The target is GD16088, a protein from a fruit fly of the melanogaster group.

Target sequence: MAGQKEEILGCDFEVRGKLPKEAFELFAVVQANTLGLRGFITQVSEEKFKGRLEGEGKVIDAFKKFILAASEFVQAIKEFIIKNLKVIKEYTYKTFEIKVERK

The binder is an antibody Fv, with starting sequence: VH: QVQLVQSGAEVKKPGASVKVSCKASGYTSDFYLMHWVRQAPGQGLEWMGRILYLIGRPKYAPRLQDRVTMTRDTSTSTVYMELSSLRSEDTAVYYCAREDIFPGPDGKVGYYWGQGTTVTVSS VL: DVVMTQSPLSLPVTLGQPASISCKSSQSEYKSILSLFLNWFQQRPGQSPRRLIYKASIRSSGVPDRFSGSGSGTDFTLKISRVEAEDVGVYYCMQNLQIPNTFGQGTRLEIK

Predicted structure:
Amino acid sequence: MAGQKEEILGCDFEVRGKLPKEAFELFAVVQANTLGLRGFITQVSEEKFKGRLEGEGKVIDAFKKFILAASEFVQAIKEFIIKNLKVIKEYTYKTFEIKVERK
Amino acid sequence: QVQLVQSGAEVKKPGASVKVSCKASGYTSDFYLMHWVRQAPGQGLEWMGRILYLIGRPKYAPRLQDRVTMTRDTSTSTVYMELSSLRSEDTAVYYCAREDIFPGPDGKVGYYWGQGTTVTVSS
Amino acid sequence: DVVMTQSPLSLPVTLGQPASISCKSSQSEYKSILSLFLNWFQQRPGQSPRRLIYKASIRSSGVPDRFSGSGSGTDFTLKISRVEAEDVGVYYCMQNLQIPNTFGQGTRLEIK
């Protein structure tokens, strides 16, 4: 809208740590949607989640800080890595979601 | 210490609008949700909506979404709630409530209430 | 909407005795994390509400340790180990997981 100055950023992210899959993915969905971020999260191994974040840069940073500070998971989280942060032309997700695992 | 100070009592006629302000002072973080909660006389608490202060993005209770607007002014640290097309059923005390996102110095996540604003709708 | 159901709605208690308030949720899809978004508020007569407990069991700053919260899934409990005169008021549970956020009906605690 008129007056918006923030560009849409997109990035990949990884969270490393042995985390309870269902609880952590649901928690991430709720928090990302509260912040108005879009993208997805999925578990790729016992100790690794990955996904995408799309939104304003300060909000992406807030999400990273929030996850790293979340006392429910903080002792289990080893790293939160953001990769390939860049301006994107348009959103590619409508919300933040758990990516469905293959059959 | 966060303090929330709300605008004064209002008396309105049916069909009018009311705009209640809530000014935050003290702790300077922008990372919080400001909720609006109302309480009709003798009744329980009803959640109306909230605004993510950092970016000014509101979410409303579906029952009220056609009549409620929440905005913020970062220059005055103030959040506003406007309710339109007032009815007698909107007579209530209106509270702002701040839910912090991050823990404060004591390791606890803050939650603060304004003093309430009485809105009376009568013909 | 997620319905939060409190019991009892009226709770007369003798000073110094324990009190217990139940809160049950209609939440289905997100019940595994509902406790992370479960709050308890106290409203003393004529005052604004005050949060007592968040994340089902964590006391807010300045809340006496005679207040405790517990529960998981869809069933939660607020306990007062020894009721004091200042505890008179209405107690609400509330979920802020889904929109609309919703309160329980309230439990009026009275000294008998």
């Amino acid at each position: 809208m008129a007056g918006q100055k923030e560009e849409i950023l997109g990035c990949d992210f990884e969270v490393r740590g042995k985390l309870p899959k269902e609880a952590f993915e649901l928690f991430a969905v709720v928090q990302a949607n509260t912040l108005g971020l879009r993208g997805f999260i999925t578990q790729v191994s016992e100790e690794k989640f990955k996904g995408r974040l799309e939104g304003e840069g300060k909000v992406i940073d807030a999400f990273k800080k929030f996850i790293l500070a979340a006392s429910e998971f903080v002792q289990a989280i080893k790293e939160f890595i953001i990769k390939n942060l860049k301006v994107i032309k348009e959103y590619t997700y409508k919300t933040f979601e758990i990516k469905v695992e293959r059959k | 210490q966060v303090q929330l100070v709300q605008s004064g009592a209002e008396v309105k006629k049916p069909g009018a609008s009311v705009k209640v302000s809530c000014k935050a002072s003290g702790y300077t973080s922008d990372f919080y949700l400001m909720h609006w909660v109302r309480q009709a006389p003798g009744q329980g608490l009803e959640w109306m909506g909230r605004i993510l202060y950092l970016i000014g993005r509101p979410k409303y209770a579906p029952r009220l979404q056609d009549r409620v607007t929440m905005t913020r002014d970062t220059s005055t640290s103030t959040v506003y709630m406007e309710l339109s097309s007032l009815r007698s059923e909107d007579t209530a005390v209106y509270y702002c409530a701040r839910e912090d996102i991050f823990p404060g110095p004591d390791g606890k996540v803050g939650y603060y209430w304004g003093q309430g604003t009485t809105v009376t709708v009568s013909s | 909407d997620v319905v939060m159901t409190q019991s009892p709605l009226s709770l007369p208690v003798t000073l110094g005795q324990p009190a217990s308030i139940s809160c049950k949720s209609s939440q289905s899809e997100y019940k595994s994390i509902l406790s992370l978004f479960l709050n308890w508020f106290q409203q003393r007569p004529g005052q604004s509400p005050r949060r007592l407990i968040y994340k089902a069991s964590i006391r807010s700053s300045g809340v006496p340790d005679r207040f405790s919260g517990s529960g998981s899934g869809t069933d939660f409990t607020l306990k007062i180990s020894r009721v004091e005169a200042e505890d008179v008021g209405v107690y609400y549970c509330m979920q802020n997981l889904q929109i609309p956020n919703t309160f329980g009906q309230g439990t009026r605690l009275e000294i008998k």

The site is mostly helical, with hydrophobic side chains such as L26, F27, V30, L35, V59 and F66 among polar and charged neighbours. Binder residues carry H: for the heavy chain or L: for the light chain, while target residues have no prefix. Numbering is sequential along each chain.

However plausible they look, all structures and binding effects here are computed, not measured. Each step compares a variant with the incumbent, the best design so far.

## Step 1: H:R50→N

Problem: H:R50, in CDR-H2, only grazes T34. How does binding shift, if at all, with H:R50→N?

Solution: Predicted binding hardly shifts, and the incumbent stays. Asparagine makes no lasting contact and H:L33 leaves T34, while H:K59 gains a hydrogen bond to the backbone of N33. These changes may offset each other.

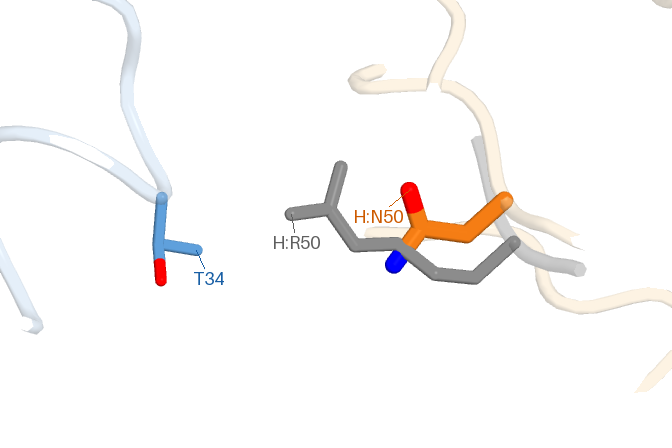
H:R50→N beside T34, with the old side chain gray, the new one orange and the target blue. Throughout, dashed lines are the polar contacts of just the one model drawn; the description keeps to bonds found in a majority of the models.

## Step 2: L:Y30→D + L:S32→I

Problem: In CDR-L1, L:Y30 rests on L26, and L:S32 brushes E22 and L26. If we introduce L:Y30→D + L:S32→I, should we expect improvement?

Solution: No, expect no meaningful change; neither mutation is kept. Aspartate still meets L26 and isoleucine covers E22, A23 and L26, but H:I101 loses F66, perhaps cancelling any benefit.

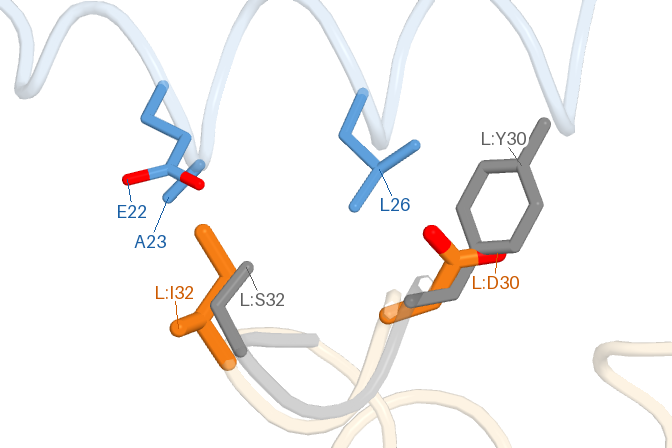
L:Y30→D + L:S32→I with E22, A23 and L26.

## Step 3: H:I101→L

Problem: H:I101, in CDR-H3, lies against F66. Compared with the incumbent, does H:I101→L improve binding?

Solution: Yes, predicted binding improves, and this variant becomes the incumbent. Leucine also lies against F66, so that contact alone does not explain the gain. Its different branching may fit the ring better.

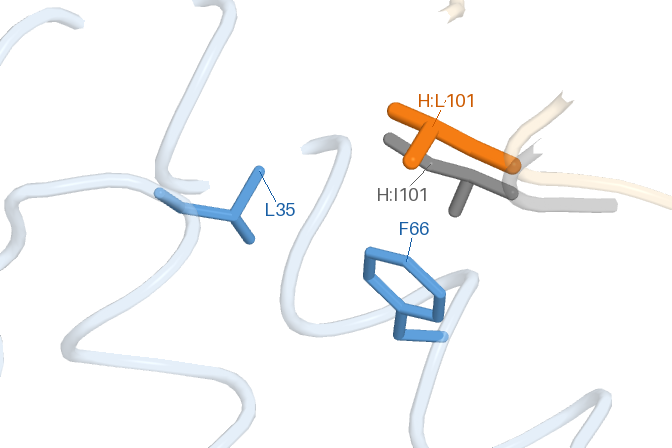
H:I101→L near L35 and F66.

## Step 4: L:L36→F

Problem: L:L36, in CDR-L1, touches F27 and E72. Would L:L36→F make a stronger or a weaker candidate?

Solution: Neither; it is predicted to be about equivalent, and the incumbent stands. Phenylalanine keeps both contacts and reaches F73, while L:K55 gains a hydrogen bond to S71. There seems to be room for a ring, though with no clear reward.

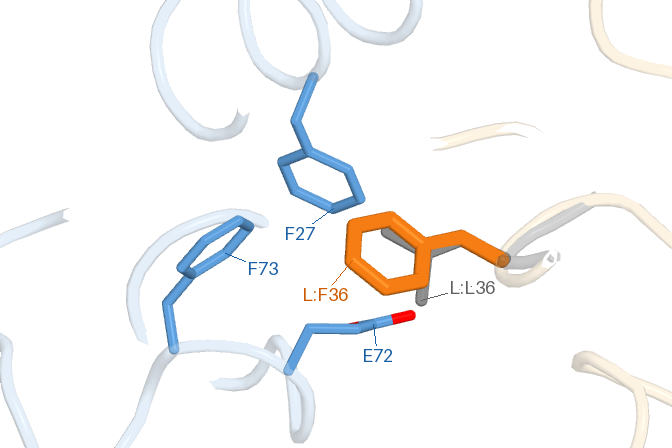
L:L36→F among F27, E72 and F73.

## Step 5: L:L36→N

Problem: Take the same leucine, against F27 and E72. Is the L:L36→N variant a poorer binder than the incumbent?

Solution: Yes, it is predicted to be far poorer, so leucine stays. Asparagine touches the same residues, and H:R50 even gains a hydrogen bond to the T34 backbone. Since leucine and phenylalanine both serve, a polar amide is probably a poor cover for F27.

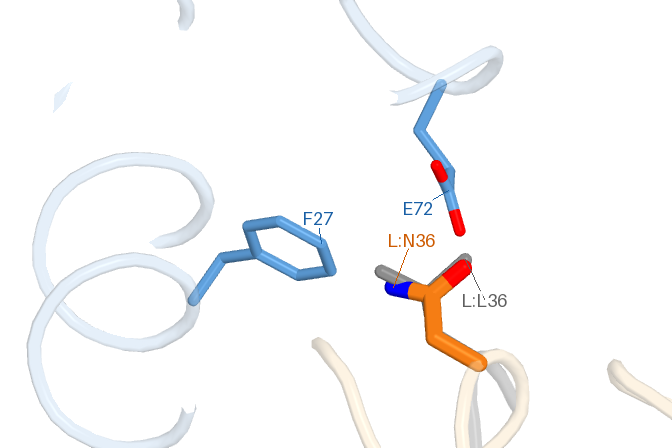
L:L36→N beside F27 and E72.

## Step 6: H:L101→I + L:Y30→F

Problem: H:L101 meets F66, and L:Y30 now touches both L26 and V30. Which way, if any, does binding move with H:L101→I + L:Y30→F?

Solution: Predicted binding moves downward, and the pair is dropped. Isoleucine retains F66, while phenylalanine, lacking tyrosine's hydroxyl, keeps L26 but not V30. Undoing step 3 could explain the decline, so the hydroxyl's value remains uncertain.

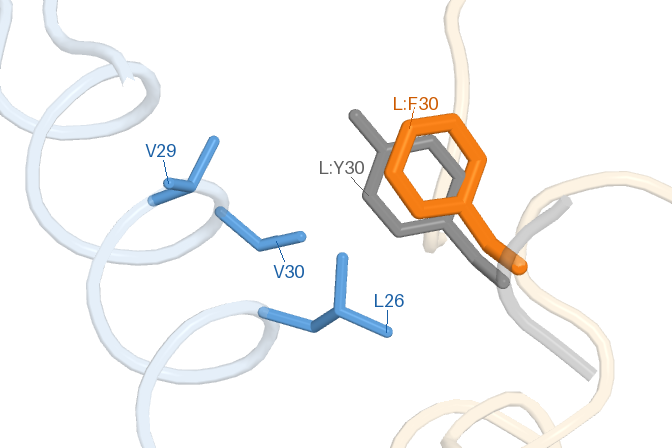
L:Y30→F with L26, V29 and V30.

## Step 7: L:S32→H

Problem: Small L:S32 only skims E22 and L26. Should we expect L:S32→H to improve the binder?

Solution: No, expect a decline; serine remains. Histidine settles against E22 and L26, but L:Y30 loses V30. Bulk was tolerated here within the step 2 pair, so the trouble may be how this particular ring disturbs the loop.

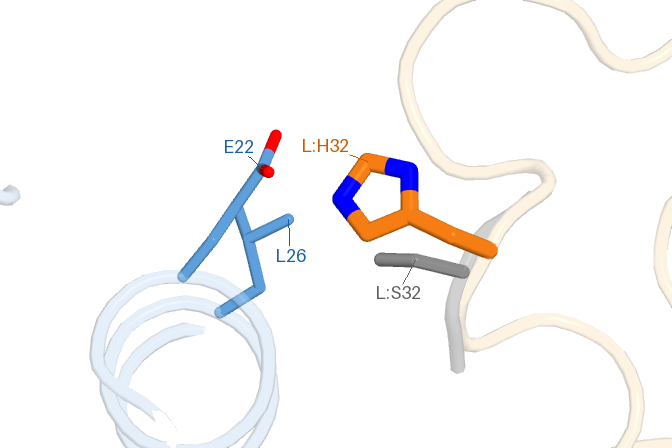
L:S32→H next to E22 and L26.

## Step 8: L:L97→R

Problem: L:L97, in CDR-L3, sits on V30. Does the L:L97→R version bind better than the incumbent?

Solution: No, computed binding declines sharply, and leucine stays. Arginine still reaches V30, but L:Y30 loses that residue and H:R57 no longer rests on G36. A charge is probably costly against this hydrophobic patch.

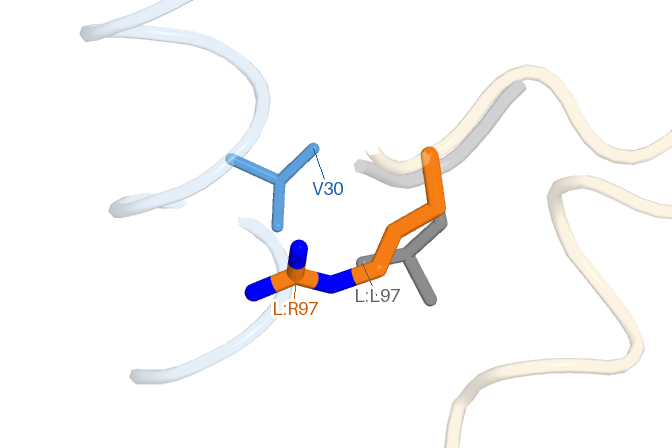
L:L97→R beside V30.

## Step 9: H:L101→R

Problem: H:L101 leans on F66. Would H:L101→R give a stronger or a weaker candidate?

Solution: Stronger, the prediction suggests, and it becomes the incumbent. Arginine keeps F66 and hydrogen-bonds to Q31. Elsewhere, H:F31 gains L35 and F66, and L:K55 bonds to S71. Arginine's hydrocarbon stem probably does leucine's job while its tip finds a polar partner.

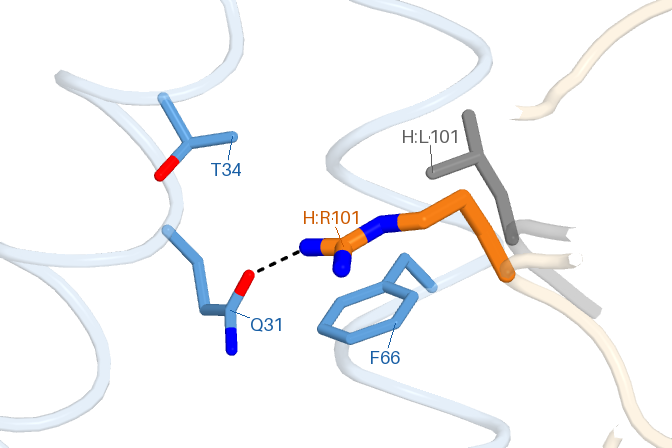
H:L101→R with Q31, T34 and F66.

## Step 10: H:F102→Q + L:F37→Y

Problem: H:F102, in CDR-H3, covers K65 and F66, while L:F37, in CDR-L1, contacts F27, V30 and Q31. Does H:F102→Q + L:F37→Y make a poorer binder?

Solution: Yes, poorer as modelled, so both phenylalanines stay. Glutamine merely grazes K65, tyrosine holds only V30, and L:K55 loses its bond to S71. Both replacements add polarity and shed packing, so either could be responsible.

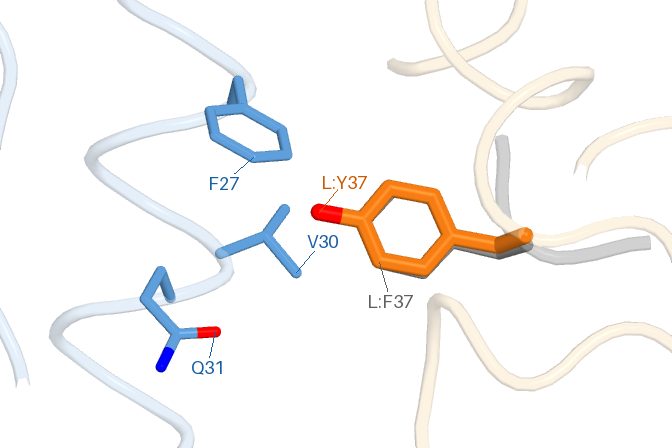
L:F37→Y near F27, V30 and Q31.

## Step 11: L:I33→L

Problem: L:I33, in CDR-L1, nestles against A23 and L26. How does binding shift, if at all, with L:I33→L?

Solution: It shifts steeply downward in the prediction, and isoleucine is retained. Leucine keeps L26 but trades A23 for F27. These side chains are isomers, so shape probably matters here beyond hydrophobicity.

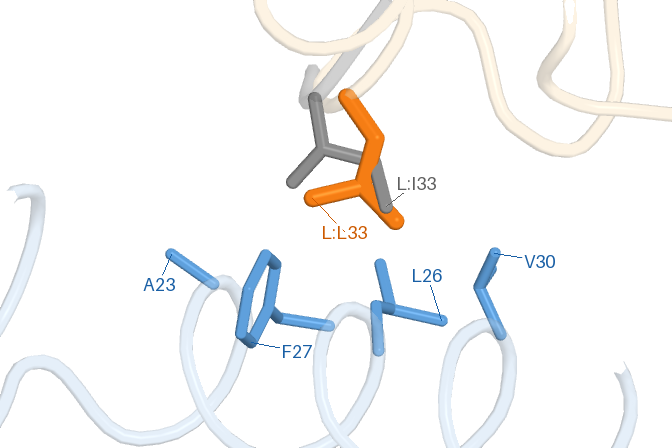
L:I33→L among A23, L26, F27 and V30.

## Step 12: H:L54→Y

Problem: H:L54, in CDR-H2, lies along K58 and hydrogen-bonds to it through its own backbone. If we introduce H:L54→Y, should the binder improve?

Solution: No, a decline is expected, and the incumbent holds. Tyrosine touches K58 and V59 without that bond. H:F31 also loses F66, L:F37 loses Q31, and H:R57 loses its bond to the L35 backbone. The larger ring may nudge the whole binder out of position.

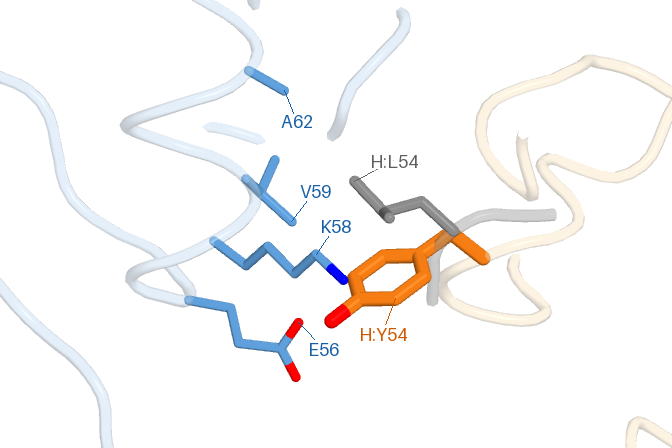
H:L54→Y with E56, K58, V59 and A62.

## Step 13: H:F102→P + L:F37→L

Problem: Return to H:F102 on K65 and F66, and L:F37 on F27, V30 and Q31. Does H:F102→P + L:F37→L improve on the incumbent?

Solution: No, modelled binding falls greatly, and the pair is set aside. Proline has no stable contact and leucine only brushes V30 and Q31, although L:I33 picks up V30. Losing the broad rings probably hurts, and proline may also reshape CDR-H3, but we cannot separate these effects.

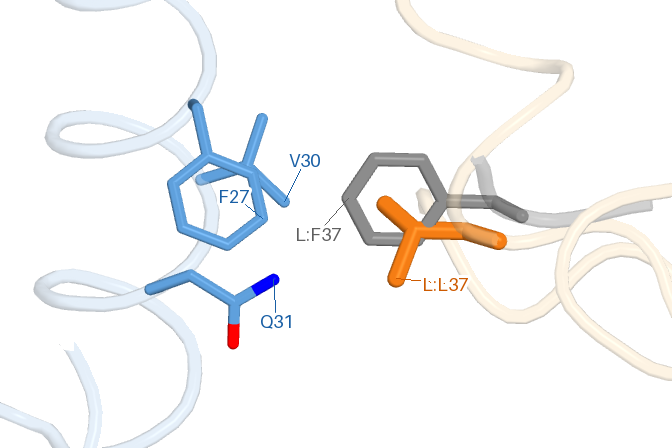
L:F37→L beside F27, V30 and Q31.

## Step 14: H:I55→L + H:R101→Q

Problem: H:I55, in CDR-H2, contacts E56, K58 and V59, while H:R101 engages Q31 and F66. Is H:I55→L + H:R101→Q a stronger or a weaker candidate?

Solution: Much weaker, by prediction, so neither mutation is kept. Leucine retains only V59 and glutamine only F66. H:L54 loses its bond to K58, H:R57 comes off G36, and L:F37 leaves Q31. Altered branching and the shorter, uncharged glutamine may both contribute.

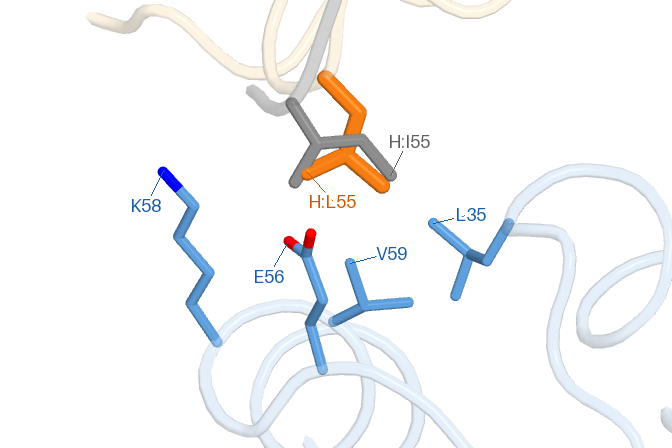
H:I55→L near L35, E56, K58 and V59.

## Step 15: H:I55→R

Problem: H:I55 touches acidic E56 as well as K58 and V59. Is the H:I55→R variant a poorer binder than the incumbent?

Solution: Yes, it is computed to be poorer and is not kept. Arginine touches E56 and V59 and forms a salt bridge with E56, but leaves K58. The H:L54 bond to K58 and the L:F37 contact with Q31 also disappear. The charge pair apparently cannot repay the disturbed fit.

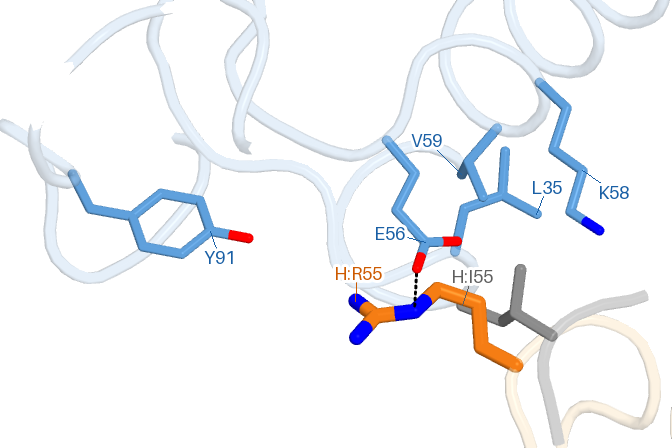
H:I55→R with L35, E56, K58, V59 and Y91.

## Step 16: H:F31→W + L:I33→Y

Problem: H:F31, in CDR-H1, meets L35, A62 and F66, and L:I33 meets A23 and L26. What shift in binding, if any, follows H:F31→W + L:I33→Y?

Solution: A large downward shift is predicted, and the incumbent stays. The variant cannot be placed reliably on the target, leaving no contacts to interpret. Both side chains grow, so crowding at either position is plausible.

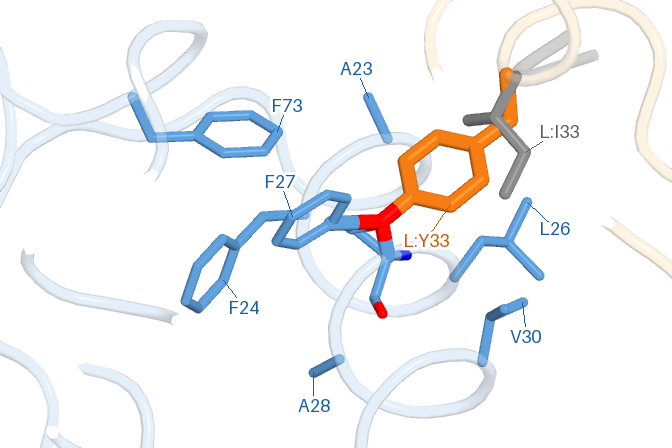
L:I33→Y with nearby target residues including A23, L26, F27 and V30.

## Step 17: H:L52→Y

Problem: H:L52, in CDR-H2, rests against L35. Should we expect improvement from H:L52→Y?

Solution: No, expect a steep decline; leucine remains. Tyrosine still touches L35, but H:F31 loses L35 and F66, and H:L54 loses its bond to K58. The bigger side chain may hold its neighbours away from the target.

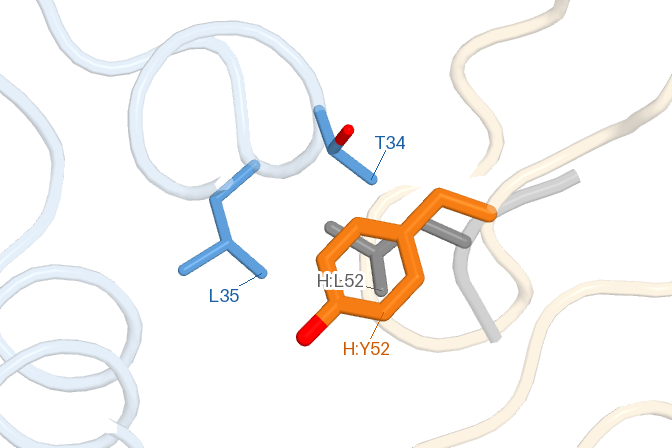
H:L52→Y beside T34 and L35.

## Step 18: H:I55→V + L:L36→F

Problem: H:I55 contacts E56, K58 and V59, and L:L36 contacts F27 and E72. Compared with the incumbent, does H:I55→V + L:L36→F improve binding?

Solution: Yes, predicted binding improves, and both mutations are kept. Valine holds E56 and V59, phenylalanine adds F73 to leucine's contacts, and H:R57 gains a salt bridge with E56. Valine preserves isoleucine's branching near the backbone with less bulk, perhaps making room for that bridge. L:L36→F was neutral in step 4, but in a different background, so neither mutation earns sole credit.

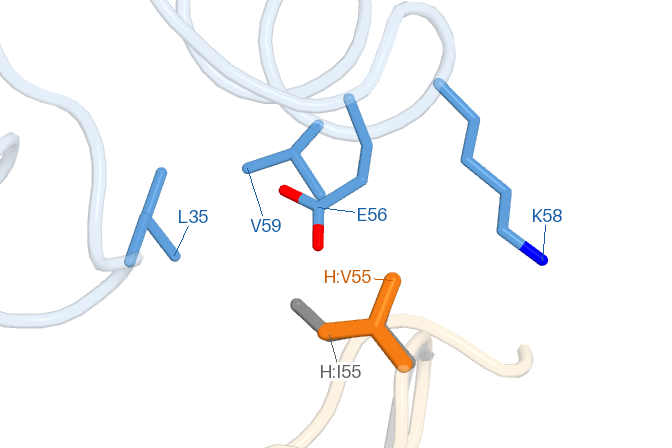
H:I55→V among L35, E56, K58 and V59.

## What the target wants

The best design overall carries H:I55→V + H:I101→R + L:L36→F and is predicted to bind far better than the start, with a confidently modelled interface.

Its sequence: VH: QVQLVQSGAEVKKPGASVKVSCKASGYTSDFYLMHWVRQAPGQGLEWMGRILYLVGRPKYAPRLQDRVTMTRDTSTSTVYMELSSLRSEDTAVYYCAREDRFPGPDGKVGYYWGQGTTVTVSS VL: DVVMTQSPLSLPVTLGQPASISCKSSQSEYKSILSFFLNWFQQRPGQSPRRLIYKASIRSSGVPDRFSGSGSGTDFTLKISRVEAEDVGVYYCMQNLQIPNTFGQGTRLEIK

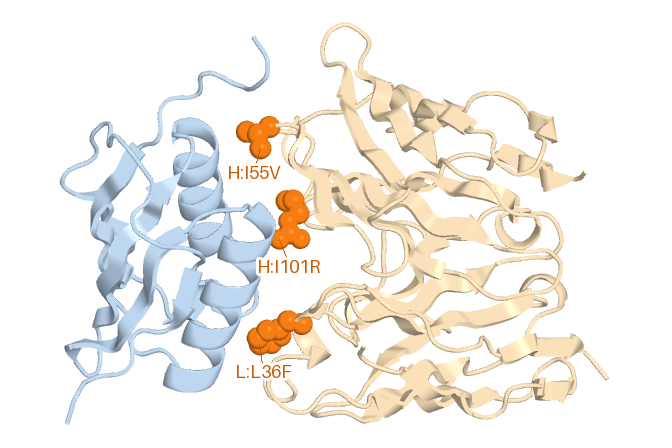
The whole final complex, with the target pale blue, the binder pale orange and side chains that differ from the start as orange spheres.

Along the helix from A23 to V30, the predictions favor closely fitting hydrophobic side chains: isoleucine at L:33, leucine or phenylalanine at L:36, and leucine at L:97. L:Y30 adds cover over L26 and V30, and L:K55, never varied, pairs with E72.

Around F66, they favor arginine at H:101, which combines packing with a hydrogen bond to Q31. They also favor keeping phenylalanine at H:31 and H:102, and at L:37 over F27 and V30, though these positions change only in paired mutations.

Near L35 and V59, they favor compact aliphatic residues: leucine at H:52 and H:54, and valine or isoleucine at H:55, with the H:L54 backbone bond to K58 intact.

The predictions argue against asparagine at L:36, arginine at L:97 or H:55, histidine at L:32, tyrosine at H:52 or H:54, and even leucine at L:33. A new contact appears to help only when the surrounding fit survives.